# Reading a nanobody interface on an acyl carrier protein

A phenylalanine on one helix of an acyl carrier protein from Pseudomonas lies in the middle of the site studied here, with an arginine close by. The binder is a nanobody (VHH).

Target sequence: MNLSRDDIATLWKKHLHVEIVTDQDNFFELGGDSIQVLHLVYELSAQYSTGMDVRLFFSNPTPAGLLAATTHSH

Starting nanobody: QVQLQESGGGLVQPGGSLRLSCAASGDVSSILFIGWYRQSPGKQRELVATILSSGSTSHVYSVKGRFTISRENAKNAWYLQMNSLKPEDTGVYYCHALLTSLELSWGQGTQVTVSS

In silico complex, binder last:
Amino acid sequence: MNLSRDDIATLWKKHLHVEIVTDQDNFFELGGDSIQVLHLVYELSAQYSTGMDVRLFFSNPTPAGLLAATTHSH
Amino acid sequence: QVQLQESGGGLVQPGGSLRLSCAASGDVSSILFIGWYRQSPGKQRELVATILSSGSTSHVYSVKGRFTISRENAKNAWYLQMNSLKPEDTGVYYCHALLTSLELSWGQGTQVTVSS
């Protein structure tokens, strides 16, 4: 299952309660925390059938970084 | 597993400063995220500041410019410098970690009381 950029923007909006998302919006600067990361991992698995490379995500915790962390992880 | 221990809390007058410390032991190399949370009486626990393993930091609006999270790698320790303290900053402050295993770890908390 391929995660699209629009899917990622939806995830940011949903979990961070923001209306506009850019590829460089930092998850934690927008108010994300550890619990929201766990919810994100769960939703990626349950709704999109994909895993997340957690270390890779934390090195660049943006929509672009999430795309990289999910396409790298199989 | 990681164990977290907070210290540095206490009673301080409005306008004063405190420095909280969080010491980690165990598998500290697995820590991805350190956060400081606080809980005031009658309120929900709330995030205050975060620092990632990359060194990137963020702070919630109510403490920006007054609180600074930092890290000392040589001691496996993280700090929350709290300046210009207000009575509304009163609460129990918790250190929190997210590990690469996706396990969460919490300290026992340290009390901060800001009162005239």

All structures and outcomes are computed rather than measured, with each effect judged by comparing predicted interfaces. Residues are numbered sequentially along each chain, not by an antibody scheme.

At the start, the binder's CDR1 residues L32 and F33 and its CDR2 residue L52 surround the target's F58, while CDR3 reaches the target's V37, L38, V41 and V54. Each variant is compared with the working design, the best one so far.

## S to E at position 30 and T to S at position 100

What happens when CDR1 gains an acid and CDR3 loses a methyl group?

Result: The calculation favors the pair, which becomes the working design. The binder's S30 only grazes the target's R55, whereas E30 forms a salt bridge with it. S100 keeps the contact T100 makes with that arginine and adds a hydrogen bond. Both suit a positively charged hydrogen-bond donor, but their contributions cannot be separated.

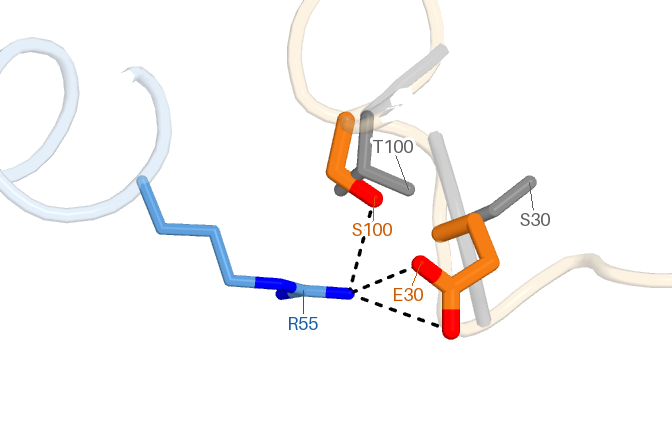
The mutations S to E at 30 and T to S at 100 beside the target's R55, with old side chains gray, new ones orange and target residues blue. Here and below, any dashes link polar atoms that lie close in one sampled model; some don't hold up in repeat predictions, and the text doesn't count them.

## F to R at position 33

Can arginine replace this CDR1 ring?

Result: The variant is strongly disfavored and is dropped. The binder's F33 lies against the target's F28, D33, S34 and F58, but with arginine the model finds no reliable placement. Although the target's D33 offers an opposite charge, the two phenylalanines probably make poor surroundings for a charged group.

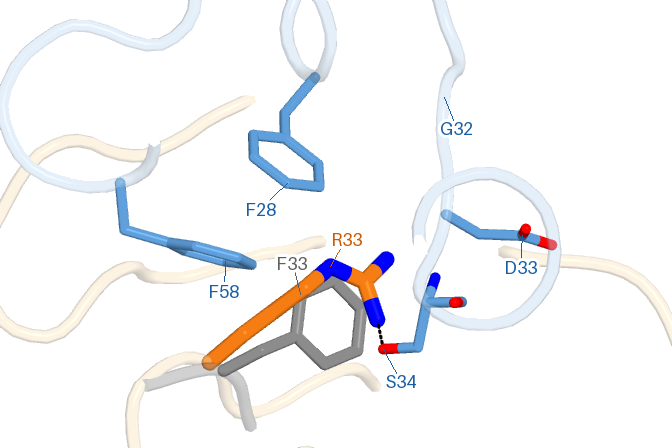
F to R at position 33, with the target's F28, G32, D33, S34 and F58.

## L to F at position 102

How does a larger hydrophobic residue fare in CDR3?

Result: The calculation strongly disfavors it, so leucine stays. The binder's L102 nestles among the target's L38, V41 and V54, while the phenylalanine variant has no dependable docking. A rigid ring may not fit this aliphatic patch.

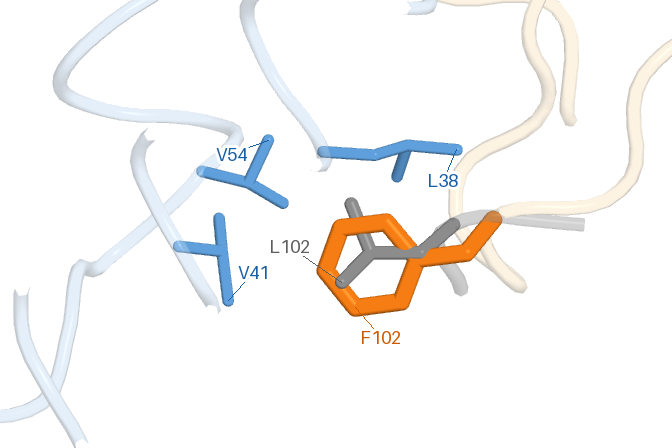
L to F at position 102, with the target's L38, V41 and V54.

## L to Y at position 32

What does an aromatic side chain do at this CDR1 position?

Result: Tyrosine is heavily disfavored and is not kept. The binder's L32 rests against the target's V54, R55 and F58. With Y32 the complex cannot be modelled with confidence, so crowding is a plausible but unconfirmed cause.

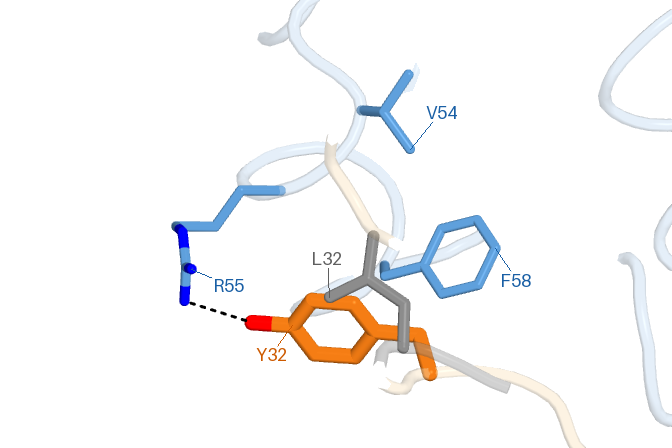
L to Y at position 32, with the target's V54, R55 and F58.

## F to T at position 33

Would a small polar residue serve in place of the ring?

Result: This mutation is strongly disfavored by the calculation, and F33 remains. No trustworthy arrangement emerges. Threonine probably offers too little nonpolar surface to cover the target's F28 and F58 as phenylalanine does.

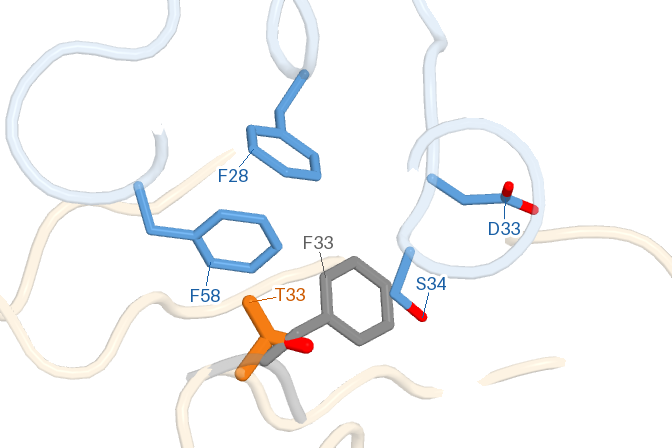
F to T at position 33, with the target's F28, D33, S34 and F58.

## L to V at position 102

What follows from shortening this leucine by one carbon?

Result: Valine is disfavored, leaving the working design unchanged. The binder's V102 still touches the target's L38 but no longer reaches V41 or V54. Together with the phenylalanine variant, this suggests that both reach and shape matter here.

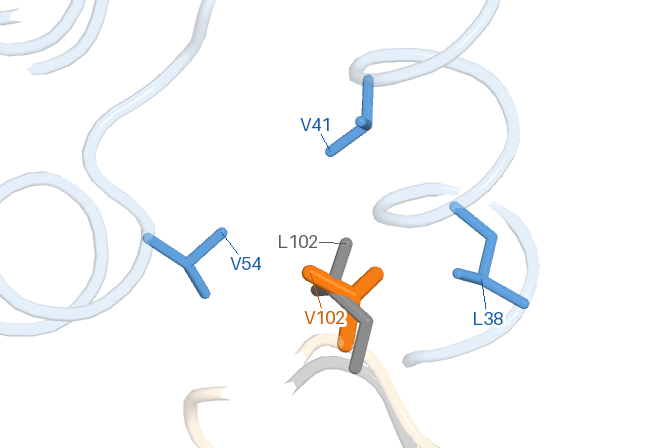
L to V at position 102, with the target's L38, V41 and V54.

## S to T at position 29 and L to G at position 32

How does CDR1 respond to gaining one methyl group and losing a whole side chain?

Result: The calculation disfavors the pair, and neither mutation is kept. The binder's T29 skims the target's R55 just as S29 does. G32 gives up the leucine's contacts with the target's V54 and R55 and only brushes F58, while the binder's L52 newly meets the target's P61. Lost packing at 32 is the likelier cause, though it is not tested alone.

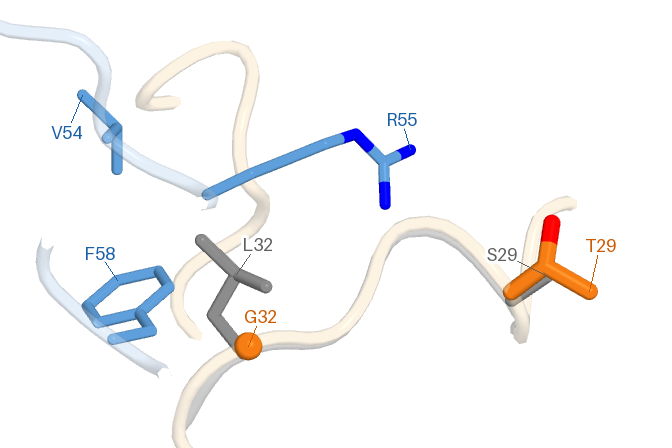
S to T at 29 and L to G at 32, with the target's V54, R55 and F58.

## E to S at position 30 and L to G at position 104

What if position 30 returns to serine while CDR3 takes a glycine?

Result: The combination is strongly disfavored and is discarded. It removes both the acid that pairs with the target's R55 and the leucine that covers the target's L38. The binder's placement becomes uncertain, and either loss could contribute.

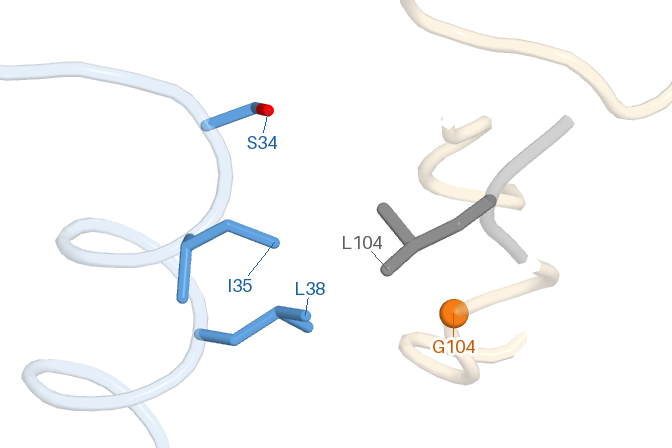
L to G at position 104, with the target's S34, I35 and L38.

## F to L at position 33

Can an aliphatic side chain stand in for the aromatic one?

Result: The calculation has no clear preference, so F33 stays. The binder's L33 keeps the contacts with the target's F28 and F58 but loses those with D33 and S34. Covering the two rings therefore seems to be this position's main job.

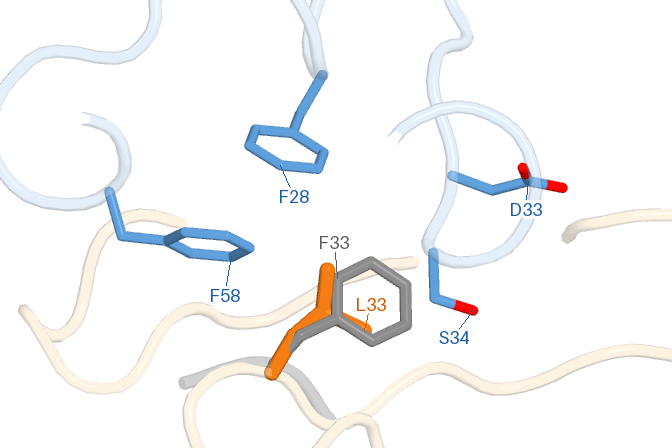
F to L at position 33, with the target's F28, D33, S34 and F58.

## E to S at position 30 and L to R at position 102

What comes of removing the CDR1 acid and placing a positive charge in CDR3?

Result: Strongly disfavored by the calculation, this variant is set aside. It yields no reliable complex. Serine cannot form the salt bridge to the target's R55, and arginine would bring charge to the nonpolar L38, V41 and V54 of the target. Both changes may hurt.

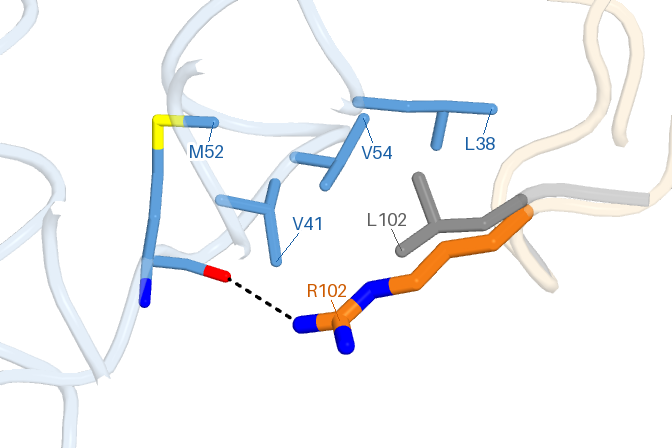
L to R at position 102, with the target's L38, V41, M52 and V54.

## F to Y at position 33

Does adding a hydroxyl to the ring matter?

Result: Tyrosine is favored and enters the working design. Like phenylalanine, the binder's Y33 contacts the target's F28, D33, S34 and F58. The hydroxyl may suit the polar edge of this patch, but no new hydrogen bond appears, so the contacts do not explain the gain.

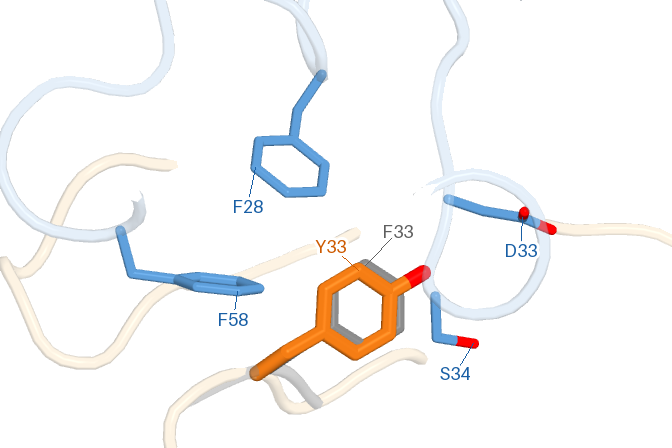
F to Y at position 33, with the target's F28, D33, S34 and F58.

## S to T at position 56 and L to M at position 102

How do a branched residue in CDR2 and a flexible one in CDR3 perform together?

Result: The calculation disfavors them, and both are dropped. The binder's T56 grazes the target's E29, where S56 has no lasting contact. M102 retains the target's L38, V41 and V54 and adds V37, and the binder's Y33 gains a hydrogen bond to the backbone of the target's S34. These additions do not account for the outcome, a reminder that more contacts need not make a better design.

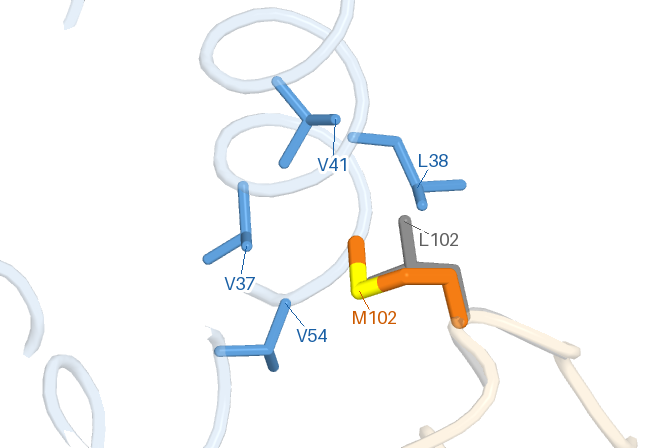
L to M at position 102, with the target's V37, L38, V41 and V54.

## Y to I at position 33 and L to G at position 104

What happens when both side chains shrink?

Result: This variant is disfavored, so Y33 and L104 remain. The binder's I33 holds on to the target's F28 and F58 but not D33 or S34, and G104 leaves the target's L38. The binder's L98 trades the target's V37 and F58 for L38, while its framework residue L47 meets the target's D33. The rearrangement apparently fails to compensate, and neither mutation can be blamed alone.

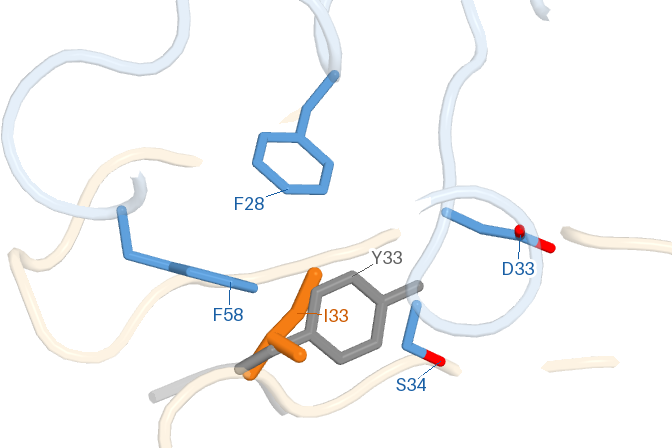
Y to I at position 33, with the target's F28, D33, S34 and F58.

## L to Y at position 32, alongside Y33

How does this mutation behave now that its neighbor is tyrosine?

Result: The calculation again strongly disfavors it, and L32 is retained. This time Y32 is seen against the target's V54, R55 and F58, the same partners as leucine. However, the binder's E30 loses its salt bridge to R55, and its S100 no longer rests against that arginine. The larger ring probably disturbs the contacts around R55.

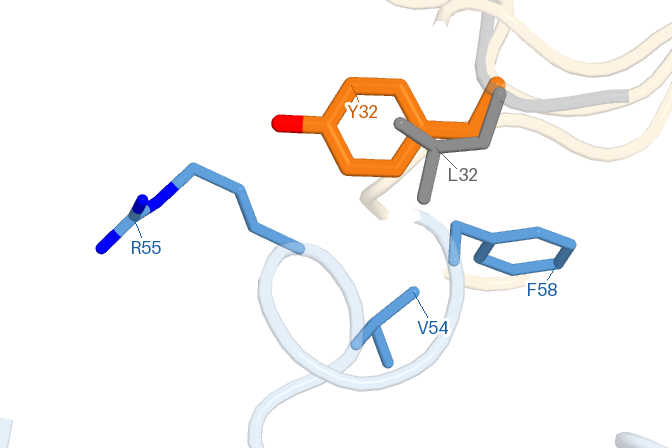
L to Y at position 32, with the target's V54, R55 and F58.

## L to I at position 52

What does moving a branch point do in CDR2?

Result: Isoleucine is favored by the calculation and joins the working design. The binder's I52 keeps leucine's contacts with the target's F28 and F58 and also reaches P61. Its shape seems to fit this nonpolar corner better, with no change in size.

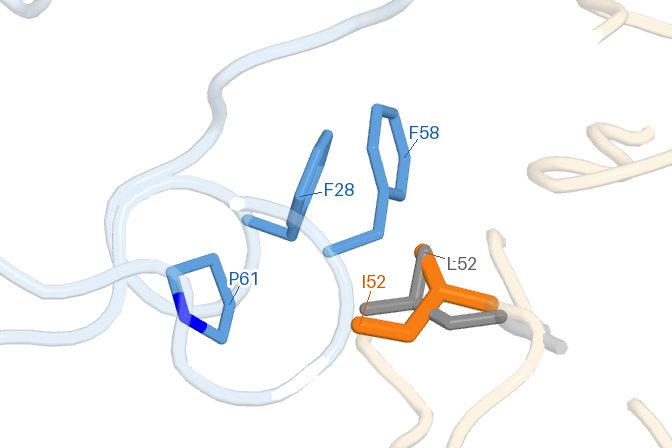
L to I at position 52, with the target's F28, F58 and P61.

## S to P at position 29 and E to D at position 30

How does CDR1 take a proline and a shorter acid?

Result: The pair is neither favored nor disfavored, and the working design stands. The binder's P29 only skims the target's R55, as serine does, and D30 preserves the salt bridge. Charge may matter more than length at position 30.

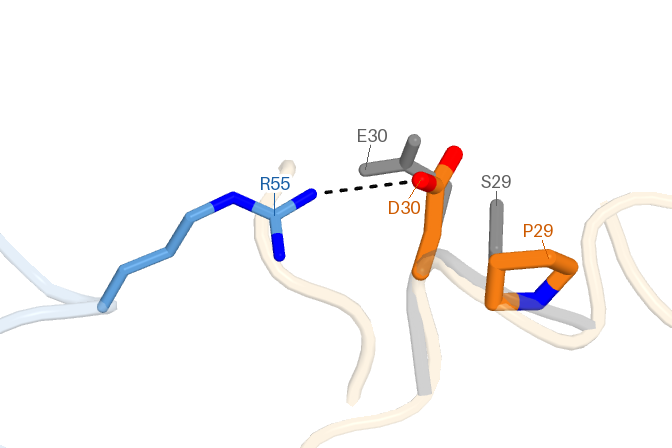
S to P at 29 and E to D at 30, with the target's R55.

## The final design

The best design carries S to E at position 30, F to Y at 33, L to I at 52 and T to S at 100. The calculation favors it by a wide margin over the start, although its predicted interface is only moderately confident.

Final sequence: QVQLQESGGGLVQPGGSLRLSCAASGDVSEILYIGWYRQSPGKQRELVATIISSGSTSHVYSVKGRFTISRENAKNAWYLQMNSLKPEDTGVYYCHALLSSLELSWGQGTQVTVSS

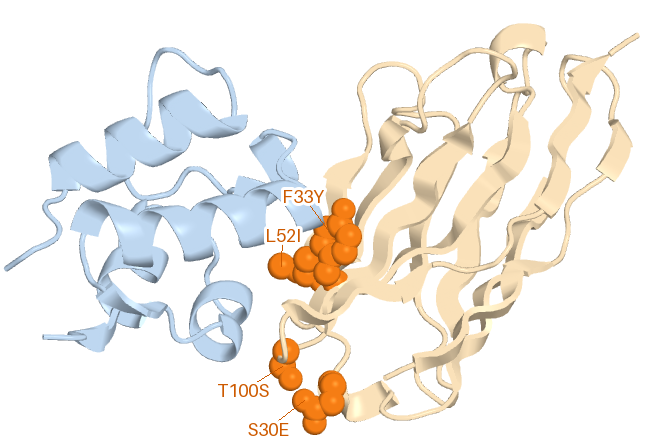
The whole final complex, with the target pale blue, the binder pale orange and side chains that differ from the start as orange spheres.

## What this target wants

The predictions favor hydrophobic cover for the target's F28 and F58. At binder position 33 tyrosine does best, with leucine about equal to phenylalanine, and at 52 isoleucine is preferred to leucine. They also favor leucine at binder positions 32 and 102, fitted around the target's V54. Beside the target's R55, they favor an acid at binder position 30 together with serine at 100.

The binder's L98 and L104 extend the nonpolar contact, while its Y37, S58 and H96 form hydrogen bonds to the target's D33, F28 backbone and S34, respectively. None of these is tested on its own.

The predictions argue against arginine or threonine at binder position 33, tyrosine at 32, and phenylalanine or valine at 102. Variants that put glycine at 32 or 104, or arginine or methionine at 102, are also disfavored, though each carries a second mutation.